# A nanobody against a helical face of a Fido domain

A surface that mixes hydrocarbon with charge poses a double problem: a partner must cover the nonpolar side chains while leaving the charged ones either solvated or paired. A largely helical site on a Fido domain-containing protein from a Candidatus Woesearchaeota archaeon presented this problem to a nanobody. All structures and binding outcomes described here were computed, and none was measured in an assay.

Target sequence: MFIEKDVINLNKLFSNGIIRNKGSLSFALSSIKNKGSLEQLSYLARAVITDHVFEDGNKRTAAVLIIAYFTEFEIGFDKERITKAVLDIAAKNITNIAKIRRMIKNVIR

Starting nanobody: EVQLVESGGGLVQAGGSLRLSCVASGINAEKTFLAWYRQPPGNERDWVATIFRKLELYADSVKGRFTVSRDNAKNTLYLQMNSLEPEDTATYYCWDANNSIWGQGTLVTVSS

A model of the two together, with the target as the first chain:
Amino acid sequence: MFIEKDVINLNKLFSNGIIRNKGSLSFALSSIKNKGSLEQLSYLARAVITDHVFEDGNKRTAAVLIIAYFTEFEIGFDKERITKAVLDIAAKNITNIAKIRRMIKNVIR
Amino acid sequence: EVQLVESGGGLVQAGGSLRLSCVASGINAEKTFLAWYRQPPGNERDWVATIFRKLELYADSVKGRFTVSRDNAKNTLYLQMNSLEPEDTATYYCWDANNSIWGQGTLVTVSS
């Protein structure tokens, strides 16, 4: 799974890496016990997309994190569905983890 | 202690290809966030490409023409540049985000 520095460095490619909500990021990365799970990824996605961990580039950072997760575990996915899921989570301000997990799972081919 | 050494730059005609190398020492390239940047003459450094774990990421301006890769055994990051254009003329840098370290750069000149 990811460490905080990885997430920051990915945001630096699109923006400035400035964190506005460290608590949500730390919780997703350090406090979720089932490391490397889709559950943990769902908390990370909520942190970045809904809780706006970064000053800017949150949606792009979240999309790359989801892609990197599925790529790491060699799980087939639809890139356009990932983009749509990220945009929908952001637009609808979704906070429910079970719903976020289902939306992320739905990008699998 | 950490050093990044770029090589492979040179003069090439438009449409040509070059392969750049970034040899890392003092770090493990597989576990470090490394990226390619370029600085065109008189301009600021722009991100070009990075490899993050198994995922390749590219700036829009180079997608489909450039390929980033990493050889973990050689602790080396590569940038294969195809279909080069005069706009690709720049000094190309390897960047270590974790340590905030730049290489010295390698100059690529693309002539028309």

Numbering runs sequentially along each chain and follows no antibody convention. The site's nonpolar residues included F2, L10, L13, V64, I67 and A68, with D6, K12, E72, E74 and K79 supplying charge. The nanobody met it mainly through CDR2, with help from CDR1, CDR3 and the framework. Each step tested substitutions in the parent sequence, the best design up to that point.

## 1. N98->L

With N98->L, the binder was predicted to hold the target far less avidly. In CDR3, N98 had rested against target K5 and hydrogen-bonded to target N9. Leucine is similar in size but cannot form that bond, which may explain why no reliable bound arrangement emerged. Asparagine was retained.

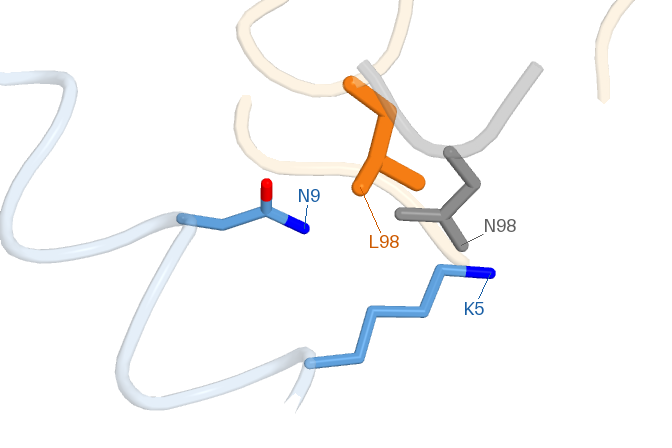
Binder N98->L near target K5 and N9, with the old side chain gray, the new one orange and target residues blue. Only one of the repeated predictions is pictured each time, with dashes for its possible hydrogen bonds; a bond that most other predictions lack is treated as absent in the text.

## 2. R53->V

On this prediction, R53->V would make binding weaker. R53, in CDR2, had formed a salt bridge with target D6, hydrogen-bonded to the backbone of target M1 and leaned on target F2. Valine kept only the F2 contact, and the bridge from binder K54 to target E74 also disappeared. A short hydrocarbon apparently could not replace arginine's reach and charge, and the parent sequence stood.

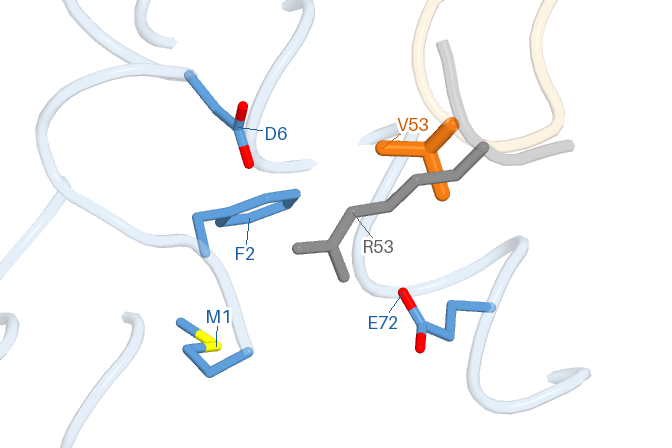
Binder R53->V beside target M1, F2, D6 and E72.

## 3. L57->F

All told, the L57->F variant was computed to bind much more weakly and was dropped. L57 of CDR2 had touched target V64, whereas the variant could not be placed with confidence. Both side chains are nonpolar, so the difficulty was probably shape: a rigid ring may not have fitted where leucine did.

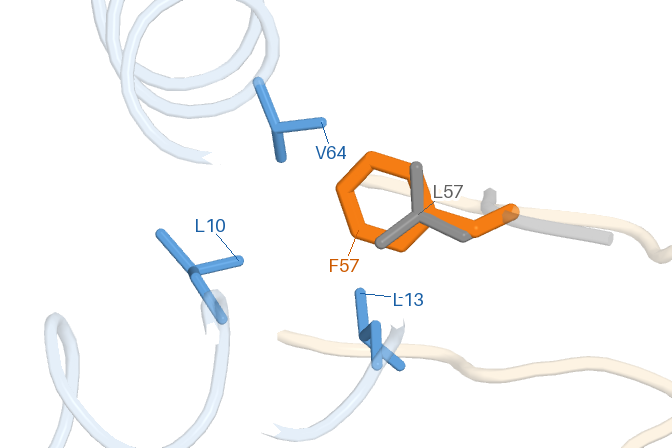
Binder L57->F with target L10, L13 and V64.

## 4. F52->Y

After F52->Y, the binder was expected to bind about as before. F52, in CDR2, had lain against target F2, D6, L10 and A68. Tyrosine concentrated on D6, touching it and adding a hydrogen bond. The polar gain may have offset the loss of broader nonpolar contact, and phenylalanine stayed.

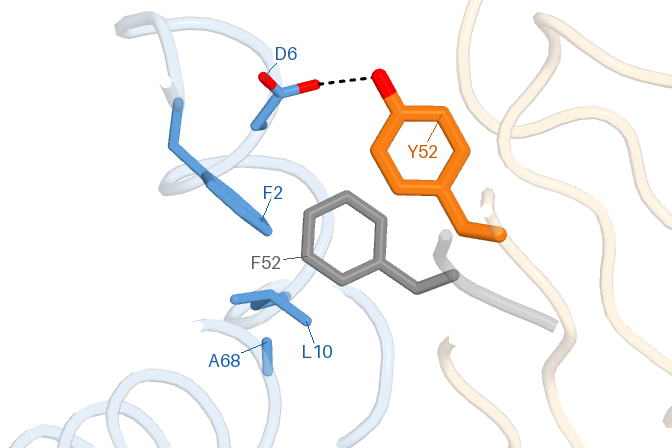
Binder F52->Y among target F2, D6, L10 and A68.

## 5. F52->N

For the binder carrying F52->N, predicted association was strongly disfavored relative to the parent sequence. The ring's contacts with target F2, D6, L10 and A68 gave way to an uncertain binding mode. Since tyrosine had been tolerated, the likely fault was less the arrival of a polar group than the loss of the broad aromatic face. The substitution was discarded.

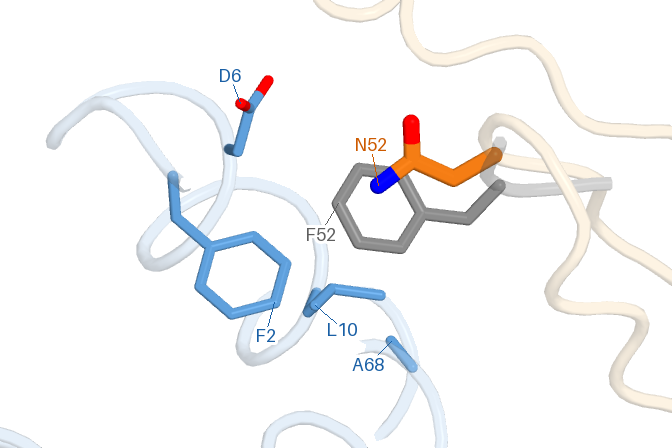
Binder F52->N, laid onto the earlier design's pose, with target F2, D6, L10 and A68.

## 6. R53->G

With R53->G, the modelled binder bound far less avidly and was set aside. Glycine removed the side chain that had reached target M1, F2 and D6, and no dependable complex was found. Valine had at least preserved some nonpolar contact; glycine offered none and may also have made CDR2 more flexible.

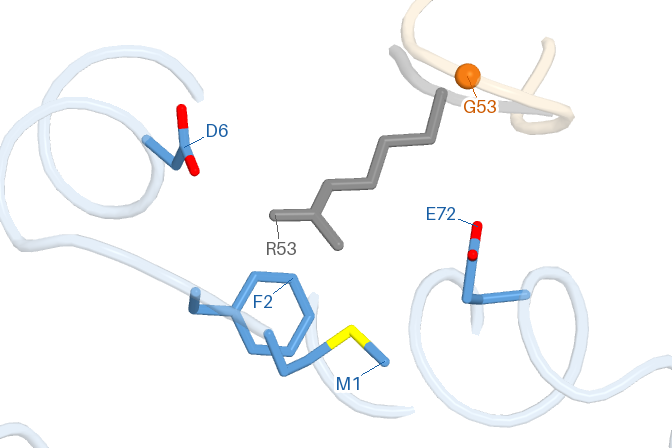
Binder R53->G near target M1, F2, D6 and E72.

## 7. Y58->E

On this prediction, Y58->E would make binding stronger, and the variant became the parent sequence. Neither tyrosine nor glutamate at this CDR2 position touched the target consistently. Elsewhere, binder K54 gained contact with target E72. An indirect effect on the loop was possible, but the contacts did not establish a cause.

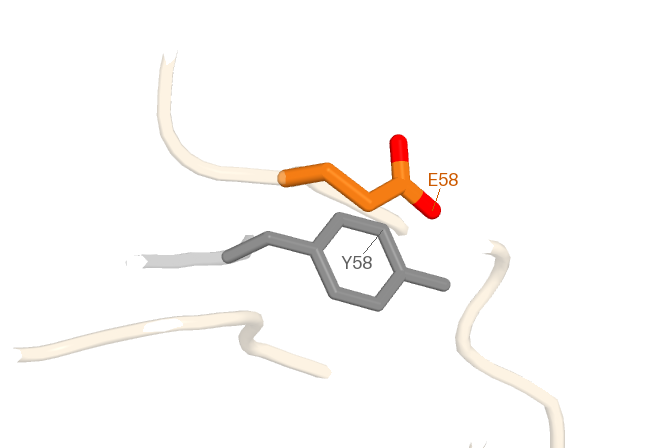
Binder Y58->E, with no target residue close enough to be drawn.

## 8. A35->G/S100->N

All told, the A35->G/S100->N variant bound more weakly in the calculation and was not kept. A35 in CDR1 had grazed target L13, and S100 in CDR3 had grazed target K12; neither replacement maintained its contact. Binder W47 also left target F14, and binder R53 lost a salt bridge to target E72. Small peripheral changes may have shifted the whole fit, although the two substitutions could not be judged separately.

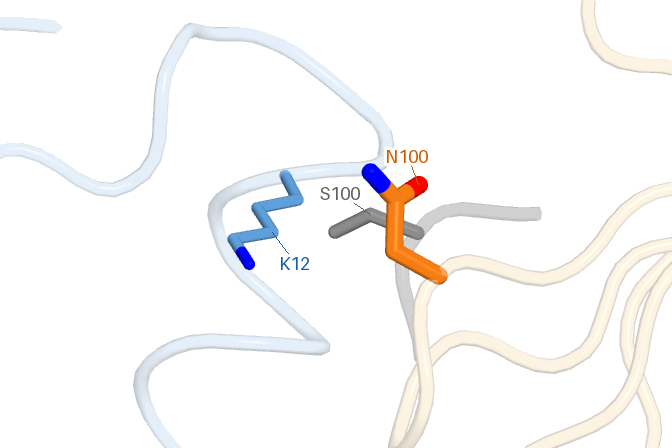
Binder S100->N near target K12.

## 9. L55->E

After L55->E, the binder was predicted to bind much more loosely. L55, in CDR2, had sat against target A68, and the variant had no well-defined position on the target. A carboxylate is costly to strip of water, and a nonpolar surface probably offered little in return. Leucine remained.

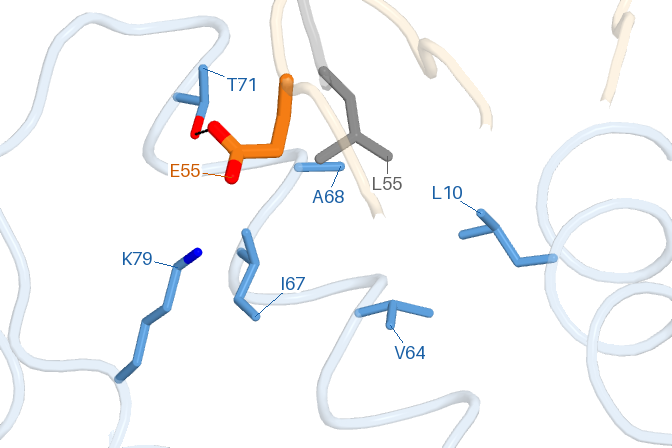
Binder L55->E with target L10, V64, I67, A68, T71 and K79.

## 10. F33->V

For the binder carrying F33->V, computed association was favored over the parent sequence, which it replaced. Valine in CDR1 touched the same target residues as phenylalanine had: N9, L10 and L13. Around it, binder Y37 gained a hydrogen bond to the L13 backbone, binder W95 reached L13 and binder F52 regained L10, while binder W47 lost L13. The smaller side chain seemed to let its neighbors settle against the helix.

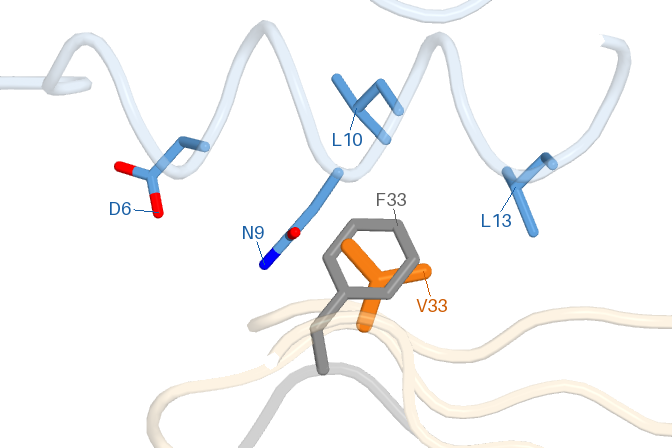
Binder F33->V against target D6, N9, L10 and L13.

## 11. R53->F/L55->R

With R53->F/L55->R, the binder was expected to bind far less avidly, and both substitutions were dropped. In the parent sequence, R53 had engaged target M1 and F2 and formed salt bridges with target D6 and E72, while L55 covered target I67 and A68. The variant gave no trustworthy complex. It placed a hydrocarbon ring opposite acids and a charge opposite hydrocarbon, and either mismatch could have been responsible.

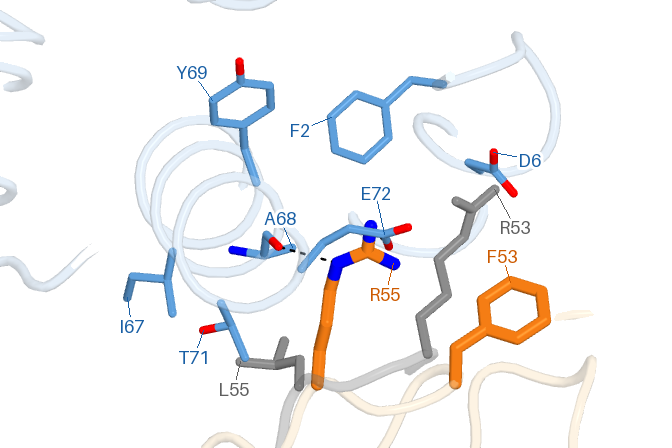
Binder R53->F/L55->R with target F2, D6, I67, A68, Y69, T71 and E72.

## 12. T50->N

On this prediction, T50->N would leave binding essentially unchanged. Threonine and asparagine at this CDR2 position both touched target L13, suggesting that either small polar side chain could border that leucine. Threonine was retained.

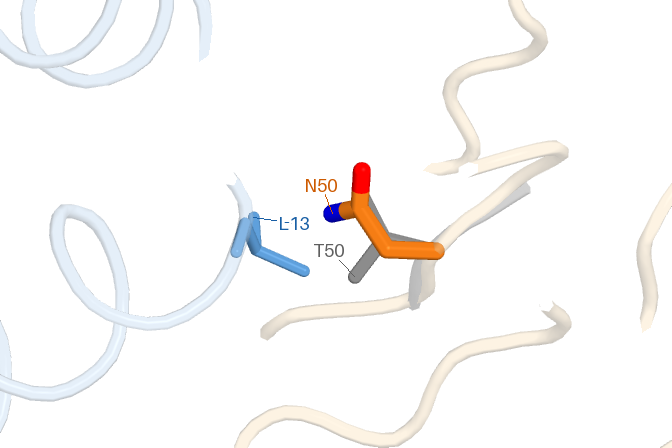
Binder T50->N beside target L13.

## 13. F52->I

All told, the F52->I variant was modelled as binding much more weakly and was not adopted. Of the ring's partners, target F2, D6, L10 and A68, isoleucine reached only L10. Binder L55 picked up target T71, while binder K54 lost target E72. Taken with the tyrosine and asparagine results, this suggested that the position needed aromatic breadth, which hydrophobicity alone did not supply.

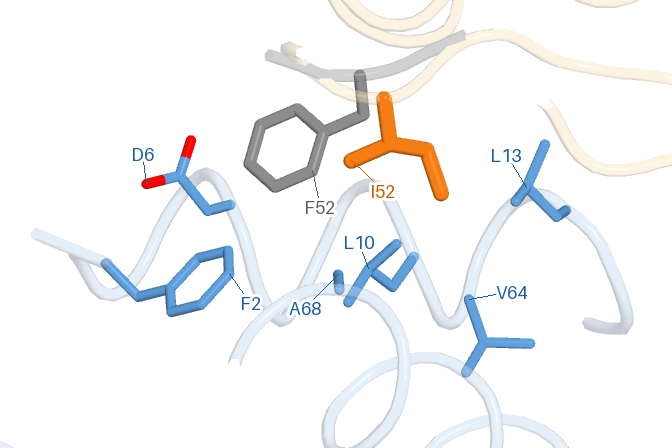
Binder F52->I among target F2, D6, L10, L13, V64 and A68.

## 14. F52->W/W95->Y

After F52->W/W95->Y, the binder was predicted to bind tighter, and both substitutions entered the parent sequence. W52 preserved the contacts with target F2, D6, L10 and A68. In CDR3, W95 had lain against target K12 and L13, whereas Y95 only brushed K12.

Binder L57 gained target I67 and K79, and the backbone of binder E58 hydrogen-bonded to K79. Binder R53 gave up target F2 and E72, including the salt bridge to the latter. Tryptophan was consistent with an aromatic preference at position 52, but neither substitution was tested alone, so the gain belonged to the pair.

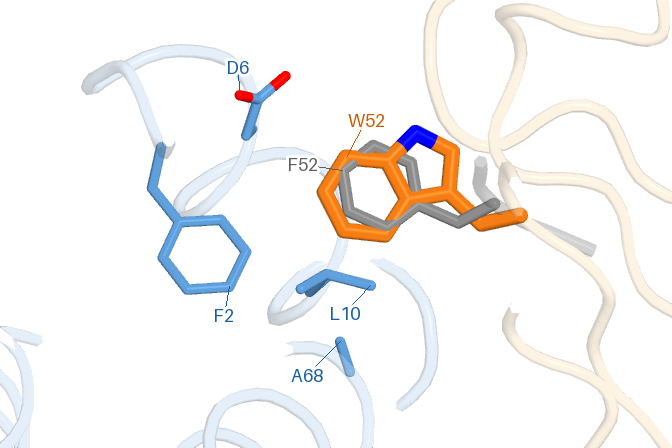
Binder F52->W among target F2, D6, L10 and A68.

## 15. L55->E

For the binder carrying L55->E, now on the newer parent sequence, predicted association was strongly disfavored, and leucine again stayed. L55 had covered target I67 and A68. Glutamate kept I67, lost A68, touched and hydrogen-bonded to target T71, and formed a salt bridge with target K79. Binder R53 recovered target F2 and its bridge to target E72.

However, binder L57, E58 and D60 all lost their interactions with K79, including a salt bridge from D60. The new ion pair thus appeared to displace an existing network while, as in step 9, bringing charge onto a nonpolar patch.

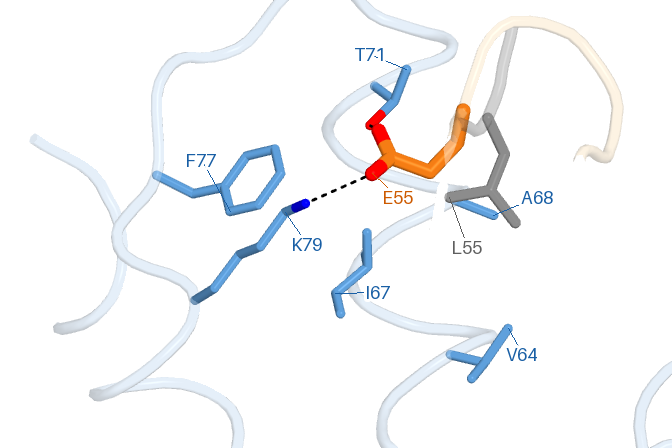
Binder L55->E with target V64, I67, A68, T71, F77 and K79.

## 16. S100->T

With S100->T, the modelled binder held the target much as before. Serine in CDR3 had by now formed a hydrogen bond to target K12, and threonine, also bearing a hydroxyl, preserved it. The extra methyl group seemed to add nothing, and serine was kept.

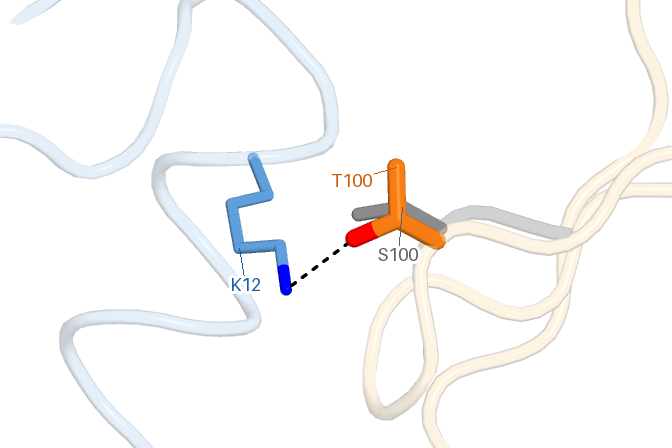
Binder S100->T beside target K12.

## 17. N28->K

On this prediction, N28->K would make no appreciable difference to binding. Neither residue at this CDR1 position made lasting contact with the target, so the added charge presumably faced solvent. The parent sequence was unchanged.

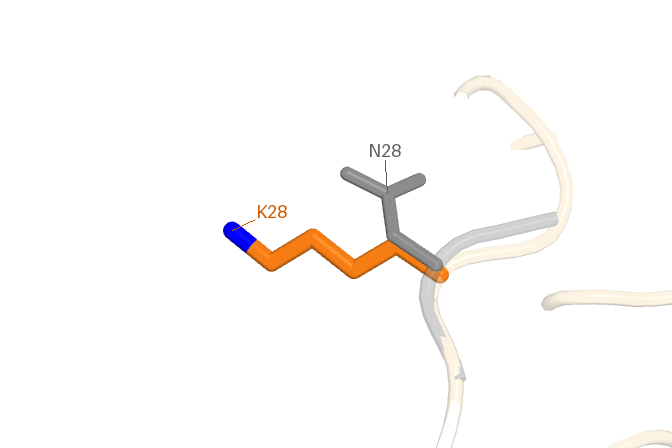
Binder N28->K, with no target residue near enough to be drawn.

## The resulting design

The best design was the one from step 14, carrying F33->V/F52->W/Y58->E/W95->Y. It was predicted to bind far better than the starting nanobody, with a confidently modelled interface.

Final nanobody: EVQLVESGGGLVQAGGSLRLSCVASGINAEKTVLAWYRQPPGNERDWVATIWRKLELEADSVKGRFTVSRDNAKNTLYLQMNSLEPEDTATYYCYDANNSIWGQGTLVTVSS

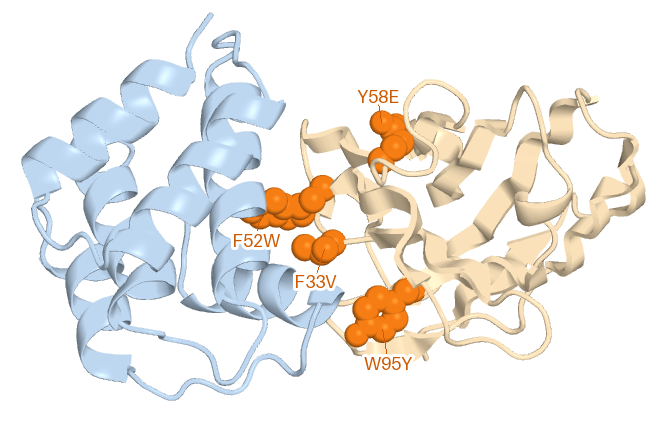
The whole final complex, with the target pale blue, the binder pale orange and the side chains that differ from the start as orange spheres.

## What the target asked of a binder

The predictions favored an interface centered on CDR2. Binder position 52 needed a large aromatic side chain over target F2, D6, L10 and A68. Beside it, arginine was preferred at binder position 53, pairing with target D6 and the M1 backbone. Leucines suited binder positions 55 and 57, against target I67 and its neighbors, and valine was favored over phenylalanine at binder position 33, facing target N9, L10 and L13.

Polar groups completed the modelled rim. Binder N98 hydrogen-bonded to target N9, a serine or threonine at binder position 100 met target K12, and binder K54 and D60 paired with target E74 and K79, although those two bridges were never tested by substitution. Glutamate was favored over tyrosine at binder position 58 for reasons that remained unclear, while positions 28 and 50 tolerated the changes tried.

The predictions argued against a smaller, nonaromatic residue at binder position 52, removal of the arginine at 53, phenylalanine at 57 and leucine at 98. They also disfavored glutamate at 55, even when it found a salt bridge. Charge appeared to serve best at the edges of this site, with well-fitted nonpolar side chains covering the middle.